The target is the GrdX protein from the Terrabacteria group.

Target sequence: MKRGYVIITNNPIVGGALGGKCEVIYITCTYEDILKKIRDKIHLGYRLMSHPLSGSVKPGETPYKSVMLSADANRVDMKSLSMIESAIQSCAKFNFKQDCYDGKILEDFQQVDLSLIKSGIDSAGIG

Starting minibinder sequence: EVPGLQEAAAVMRRIERGPTPRDLARFQSLMEDVIASISRNGASPADRELLRSLLRRLKRVMQ

Co-folded model of the target and the binder:
Amino acid sequence: MKRGYVIITNNPIVGGALGGKCEVIYITCTYEDILKKIRDKIHLGYRLMSHPLSGSVKPGETPYKSVMLSADANRVDMKSLSMIESAIQSCAKFNFKQDCYDGKILEDFQQVDLSLIKSGIDSAGIG
Amino acid sequence: EVPGLQEAAAVMRRIERGPTPRDLARFQSLMEDVIASISRNGASPADRELLRSLLRRLKRVMQ
């Protein structure tokens, strides 16, 4: 079934958890890179349906990001563009390296990110 | 002592009585900080078990 949104994520567990419910685009890339890929989509007219930052103070703490985008494209949405540019600028400010996380720590971050995107879907009322 | 862990536990108790978007967002923010702190500084076995418990409870709530 086609929905009015898509999930774009670098989190490897999101596809398995949500793929039966909605379209999930999984990309193996850094947190900063996935934000830039989302910016490209916004310039094509897709809109943010969830906040591109986790709501945390520092975007460099977690390596994972999942974002909800509209499935359709229209004229460029200036609110989405402003939000994604601000998020990318925040990443540049906080250049924290988290490459030494072990697998258990990575799994914990994955679970937190999954819960956030599930909450975002529920808040949008798109079951 | 892991900064934010006790607050995360308190927020989870609120979530279990009735999840709200605000409490879930606060919980996620606290948990990201907790996970990063434990990775950098370690934690007692009791605090590690509390972290495990909070993640299991979150998974249950989000079912």
């Amino acid at each position: 079934m086609k929905r009015g949104y898509v999930i774009i994520t670098n989190n490897p567990i999101v596809g398995g958890a949500l793929g039966g419910k909605c379209e999930v685009i999984y990309i193996t890339c850094t947190y900063e890179d996935i934000l830039k890929k989302i910016r490209d989509k916004i310039h094509l007219g897709y809109r943010l349906m969830s906040h591109p930052l986790s709501g945390s103070v520092k975007p460099g703490e977690t390596p994972y990001k999942s974002v909800m985008l509209s499935a359709d494209a229209n004229r460029v949405d200036m609110k989405s563009l402003s939000m994604i540019e601000s998020a990318i600028q925040s990443c540049a400010k906080f250049n924290f390296k988290q490459d030494c996380y072990d697998g258990k720590i990575l799994e914990d971050f994955q679970q937190v990110d999954l819960s956030l995107i599930k909450s975002g879907i529920d808040s949008a009322g798109i079951g | 002592e892991v900064p934010g862990l006790q607050e995360a536990a308190a927020v989870m108790r609120r979530i279990e009585r009735g999840p709200t978007p605000r409490d879930l967002a606060r919980f996620q923010s606290l948990m990201e900080d907790v996970i990063a702190s434990i990775s950098r500084n370690g934690a007692s076995p009791a605090d590690r078990e509390l972290l495990r418990s909070l993640l299991r409870r979150l998974k249950r709530v989000m079912q």

All structures and changes in binding described here are computational predictions, and none has been checked by experiment.

The first trial makes the substitution R40S in the binder's second helix, where the arginine forms a salt bridge with target E61. The change is predicted to be neutral, so the starting design remains the parent sequence, on which further substitutions are made. The serine has no lasting contact with the target, which suggests that the salt bridge contributes little.

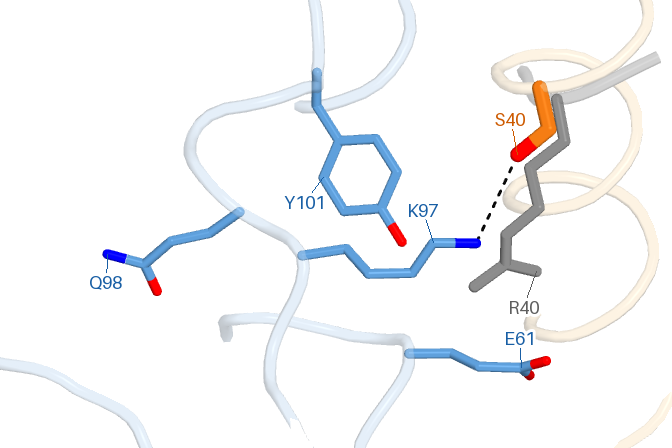
R40S near target E61, K97 and Y101, with the old side chain in gray, the new one in orange and target residues in blue. Throughout, dashed lines are the polar contacts of just the one model drawn; the text goes by what most predictions agree on, which may be fewer bonds.

Q28E puts a charge on a second-helix residue that rests against target V112 and L116. The variant ranks lower, and the model cannot place it on the target with confidence. A carboxylate is probably harder to accommodate beside these nonpolar side chains than a neutral amide.

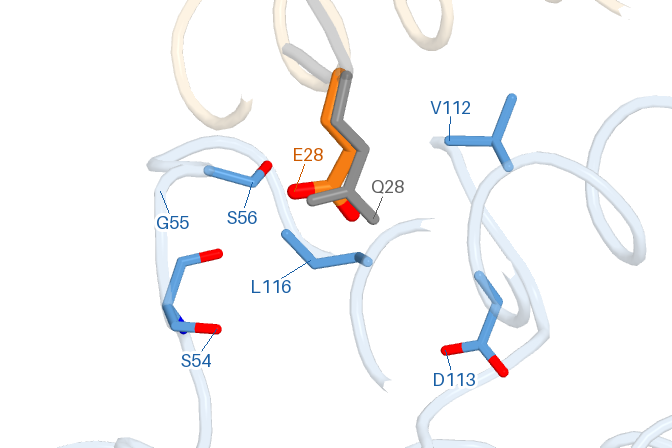
Q28E beside target V112, D113 and L116.

R40P replaces the arginine that pairs with target E61 by proline. Predicted affinity decreases sharply, and no reliable complex emerges. Since serine is tolerated here, the likely cause is proline itself, which lacks a backbone amide hydrogen and disrupts helices.

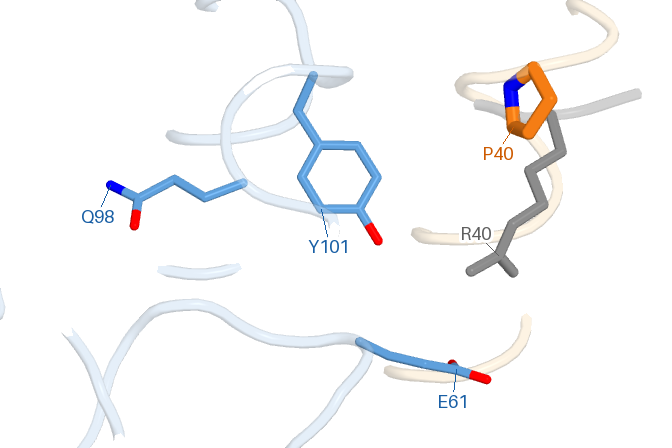
R40P with target E61, Q98 and Y101.

S39G removes a second-helix side chain that lies against target Y101 and I105. The substitution is predicted to be beneficial and enters the parent sequence. Glycine only grazes target C100, Y101 and I105, and binder I35 loses its contact with target I105. With no added packing to explain it, the gain may come from taking a hydroxyl out of a largely nonpolar site.

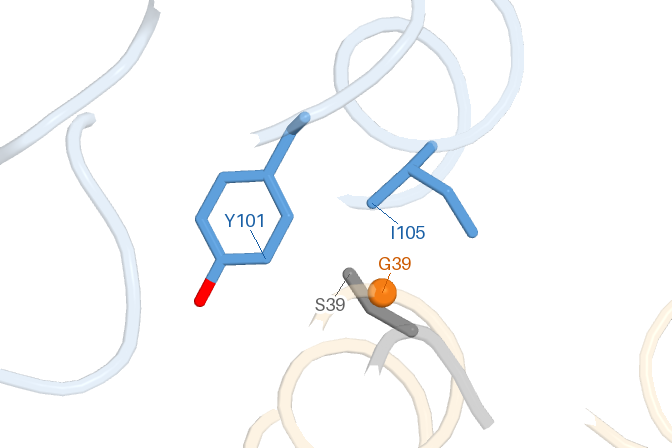
S39G facing target Y101 and I105.

One helical turn away, I35F sets an aromatic ring where isoleucine meets target D108 and F109. By the model, this variant is far less likely to bind. Its placement is uncertain, but the ring is plausibly too large for the space that isoleucine fills.

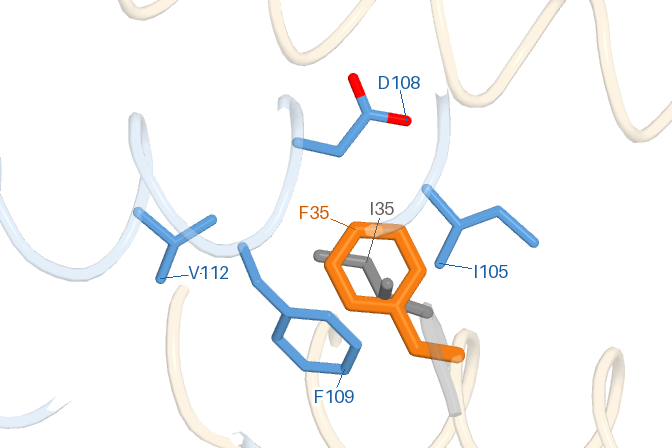
I35F among target I105, D108, F109 and V112.

In the third helix, L55R exchanges a leucine lying against target D108 for arginine. The design ranks far lower and has no well-defined binding geometry. Although arginine could in principle pair with the aspartate, the compact nonpolar packing of leucine seems to matter more.

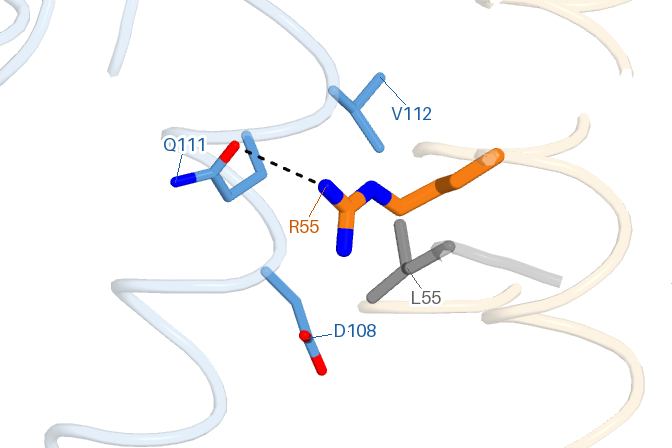
L55R near target D108, Q111 and V112.

G39W introduces the largest side chain where glycine lightly brushes target C100, Y101 and I105. Predicted affinity decreases. Tryptophan does pack against these same residues, so more contact need not be an advantage; its bulk may keep the rest of the helix from seating well.

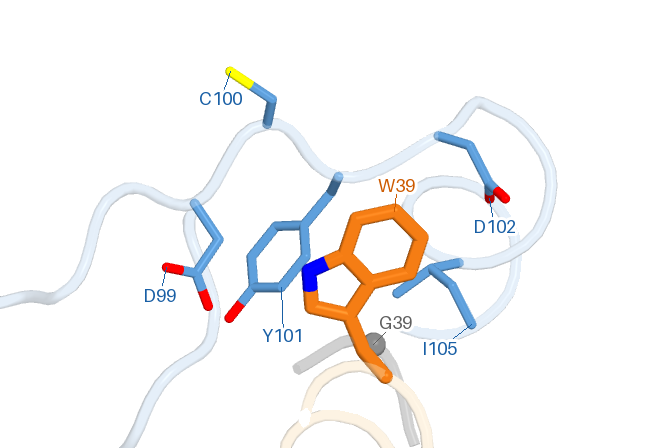
G39W beside target C100, Y101 and I105.

S37D adds a negative charge at a second-helix position that has no persistent contact with the target. The ranking is about the same, and the parent sequence is retained. Aspartate finds no partner either, as expected for a site outside the interface.

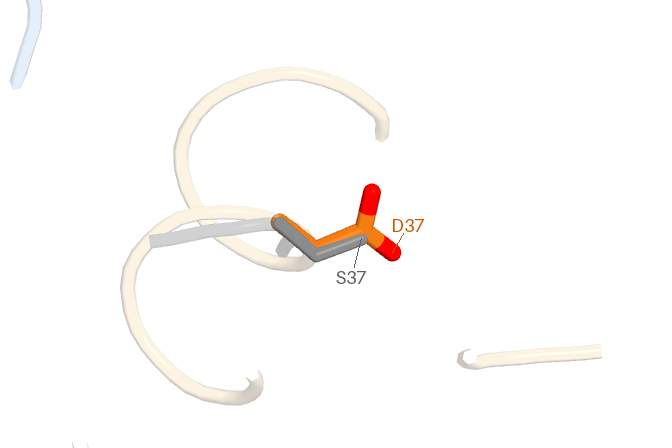
S37D, with no target residue close enough to be drawn.

K59L makes a third-helix residue nonpolar where the lysine just reaches target Q111. The substitution is predicted to be strongly deleterious, and the model finds no dependable arrangement of the complex. The lysine's faint contact does not explain so large an effect.

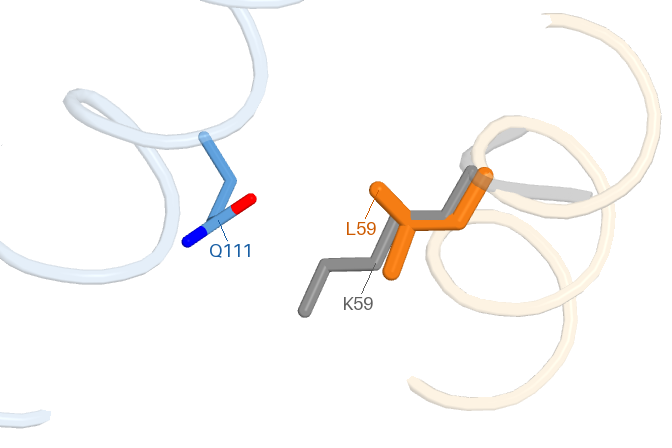
K59L near target Q111, with the variant laid onto the pose of the parent sequence.

E32D shortens a second-helix acid that lies against target T62. Predicted affinity falls steeply, leaving the binder's position uncertain. Aspartate keeps the charge but has less aliphatic chain, so it may lose packing while still paying the cost of shielding a carboxylate from water.

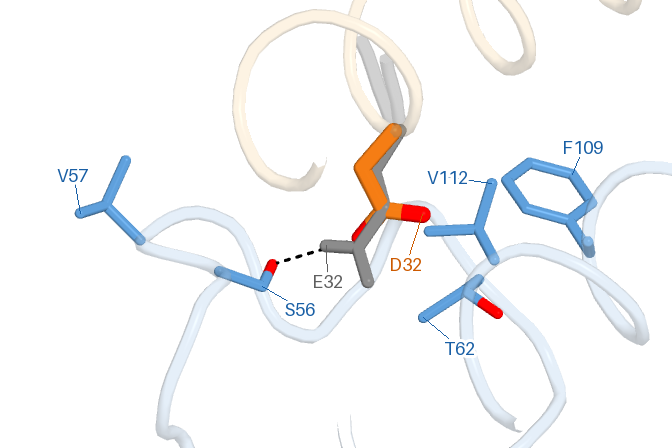
E32D among target S56, T62, F109 and V112.

At the next position, D33S removes a negative charge that sits close to target E61. The variant ranks higher and becomes the parent sequence. Serine makes only slight contact with E61, and binder R52 no longer lies close to the similarly charged target K104. Relief of electrostatic repulsion is the likely reason.

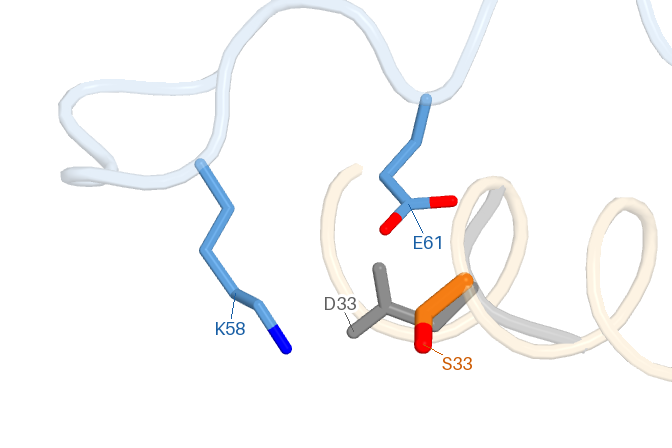
D33S with target K58 and E61.

M31Q places an amide in the second helix where methionine skims target V112. The model makes this design much less likely to bind and gives it no trustworthy pose. The target contact alone seems too slight to account for that; methionine may also support the binder's own hydrophobic core.

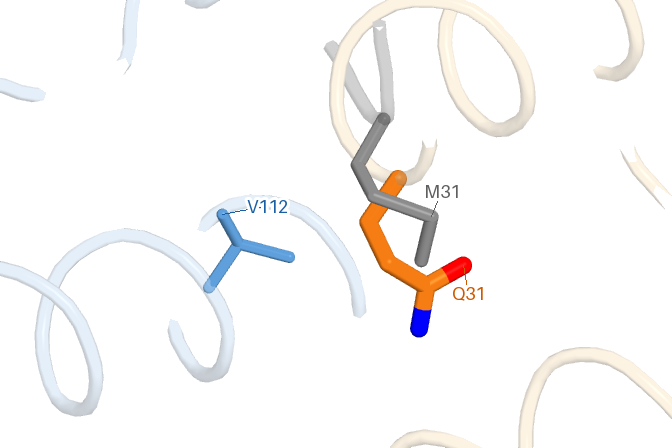
M31Q next to target V112.

L24M alters a residue near the start of the second helix, in marginal contact with target L116 and S119. Predicted affinity is essentially unchanged, and the substitution is not kept. Methionine rests more fully on both residues, and binder M62 gains contact with target K118, but such peripheral packing appears to be worth little.

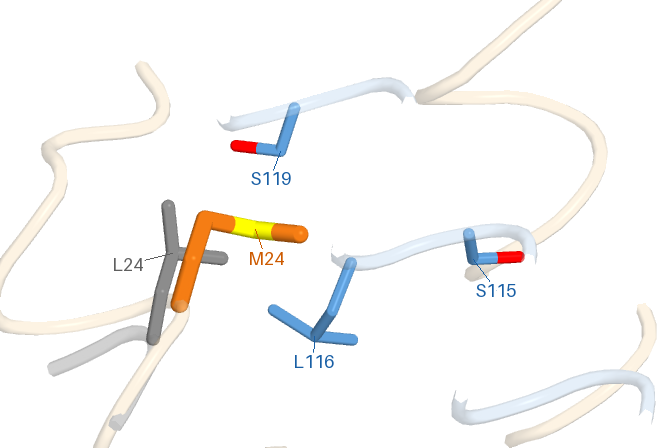
L24M near target S115, L116 and S119.

R52Y replaces a third-helix arginine that forms a salt bridge with target D108. The result ranks far below the parent sequence. Tyrosine packs against target K104 and D108 and makes a hydrogen bond to D108, yet in this background a neutral partner apparently cannot stand in for the charge pair.

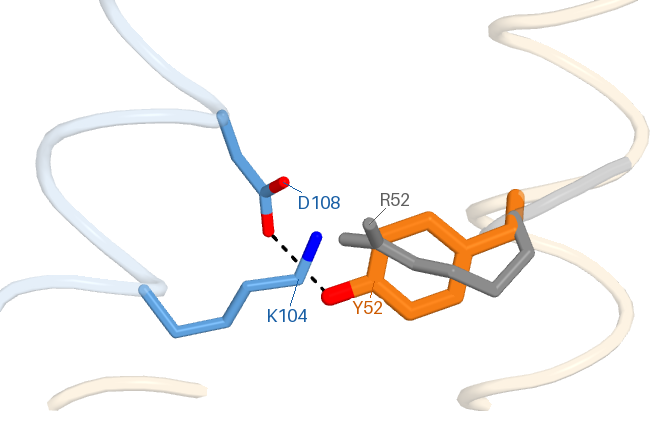
R52Y facing target K104 and D108.

E32L exchanges the glutamate lying against target T62 for a nonpolar side chain of similar size. Predicted affinity increases greatly, and the substitution joins S39G and D33S in the parent sequence. Leucine nestles among target G55, S56, T62, F109 and V112. Binder Q28 gains hydrogen bonds to target S115 and S119, while binder R52 loses its salt bridge to target D108 and binder M62 its contact with target S119. The site around position 32 seems to be a largely hydrophobic pocket, better served by leucine than by either acid.

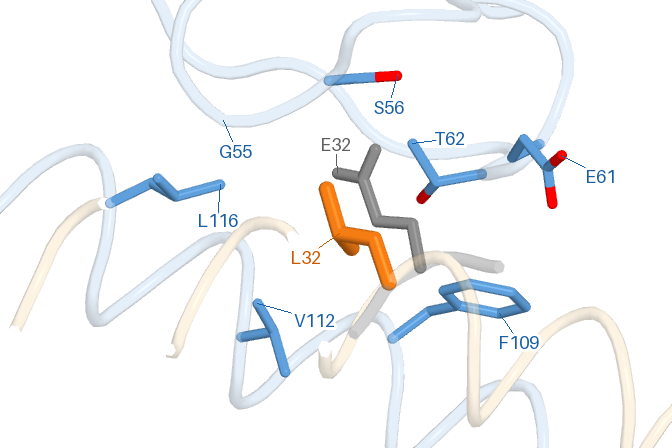
E32L among target G55, S56, T62, F109 and V112.

G39A adds a methyl group where glycine only just meets target Y101 and I105. The change is predicted to be neutral, so glycine stays. Alanine packs against both residues. Together with serine and tryptophan, it suggests that the site prefers a small residue without a polar side chain.

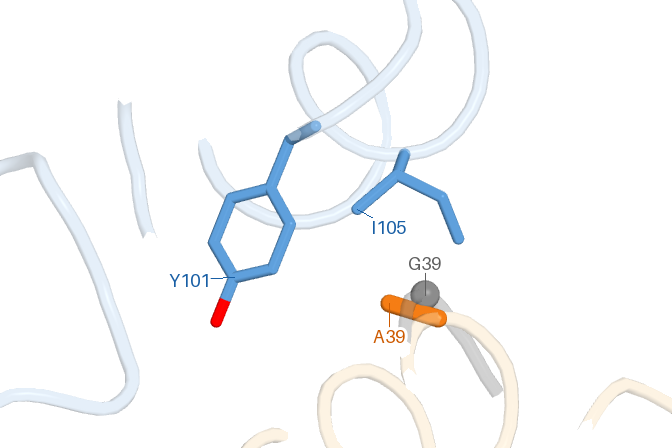
G39A beside target Y101 and I105.

L24S puts a small polar residue in place of the leucine, which now grazes only target S119. By the model, binding is about as likely as before, and the parent sequence stands. Serine has no regular partner on the target, further evidence that this position bears little of the interface.

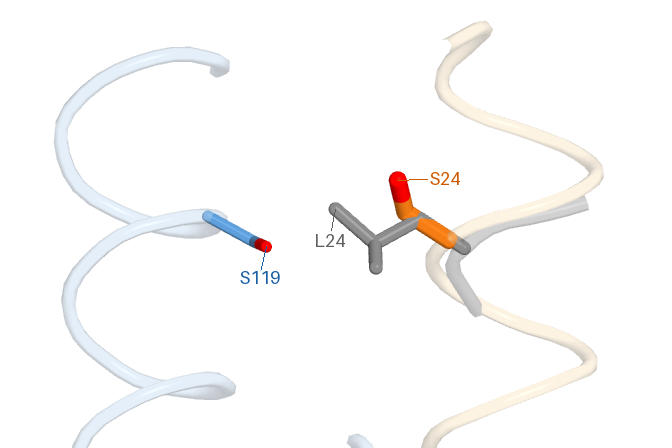
L24S near target S119.

K59E reverses the charge of the lysine that lightly touches target Q111. The variant ranks level with the parent sequence and is not carried forward. Glutamate makes no sustained target contact, so a positive charge seems unnecessary here. The earlier result with leucine may reflect a preference for a polar surface residue, although that trial used a different parent sequence.

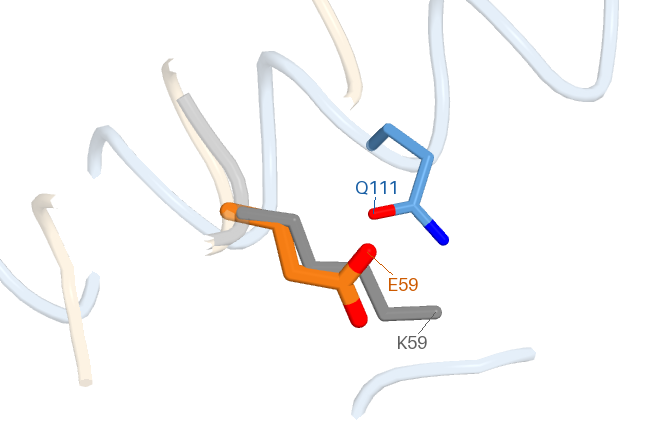
K59E next to target Q111.

Q28E is tried again, now that the glutamine lies against target L116 and makes hydrogen bonds to target S115 and S119, including the S115 backbone. The substitution is predicted to be deleterious. Glutamate keeps the bonds to the serine side chains and packs against S115 and L116, but the backbone bond disappears, as does the contact of binder I35 with target I105. An amide can donate a hydrogen bond to a backbone carbonyl and a carboxylate cannot, which probably adds to the cost of burying a charge in both Q28E trials.

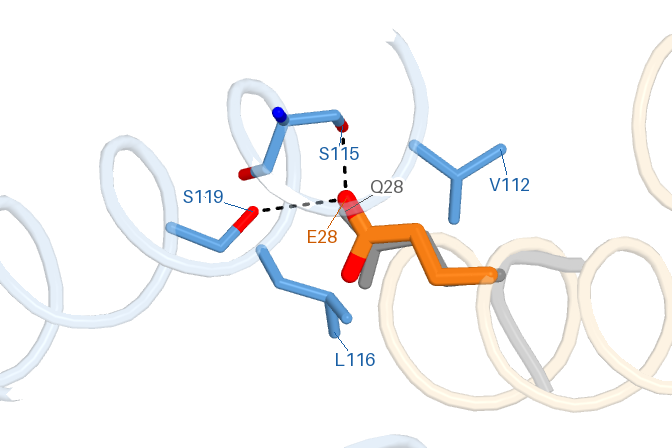
Q28E with target V112, S115, L116 and S119.

The best design overall carries E32L, D33S and S39G. It ranks far higher than the starting design, and its interface is predicted with confidence.

Final sequence: EVPGLQEAAAVMRRIERGPTPRDLARFQSLMLSVIASIGRNGASPADRELLRSLLRRLKRVMQ

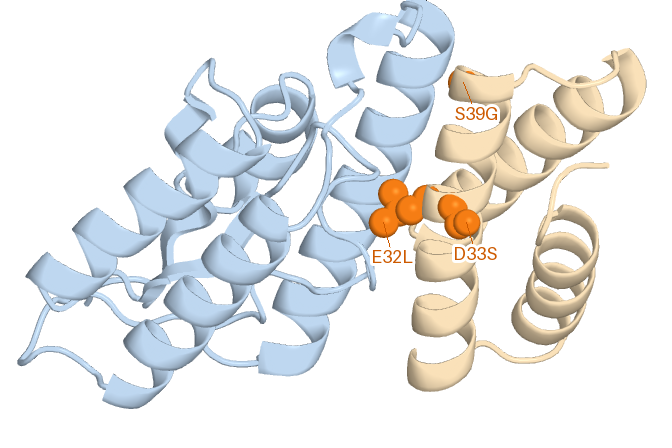
The whole final complex, with the target in pale blue, the binder in pale orange and the side chains that differ from the start as orange spheres.

The predictions favor a binder whose second helix presents a closely fitted, mostly nonpolar face to GrdX. Position 32 does best with leucine, reaching between target T62, F109 and V112, and position 35 with isoleucine rather than an aromatic ring against target I105, D108 and F109. Position 39 suits glycine or alanine beside target Y101 and I105. The polar anchor is a neutral glutamine at 28, bonded to target S115 and S119, and at 33 an uncharged serine is preferred to an acid near target E61. Binder A36, I38, L55, L58 and M62 complete the modelled packing, though of these only L55 is varied.

The predictions disfavor acids at 28, 32 and 33, bulky rings at 35 and 39, proline at 40, and polar replacements for M31 or L55. They also argue against tyrosine at 52 and leucine at 59, although both are tested only before E32L, and the final design lacks the R52 salt bridge. Positions 24 and 37 tolerate the substitutions tried, as 40 tolerates serine and 59 glutamate, without any predicted gain.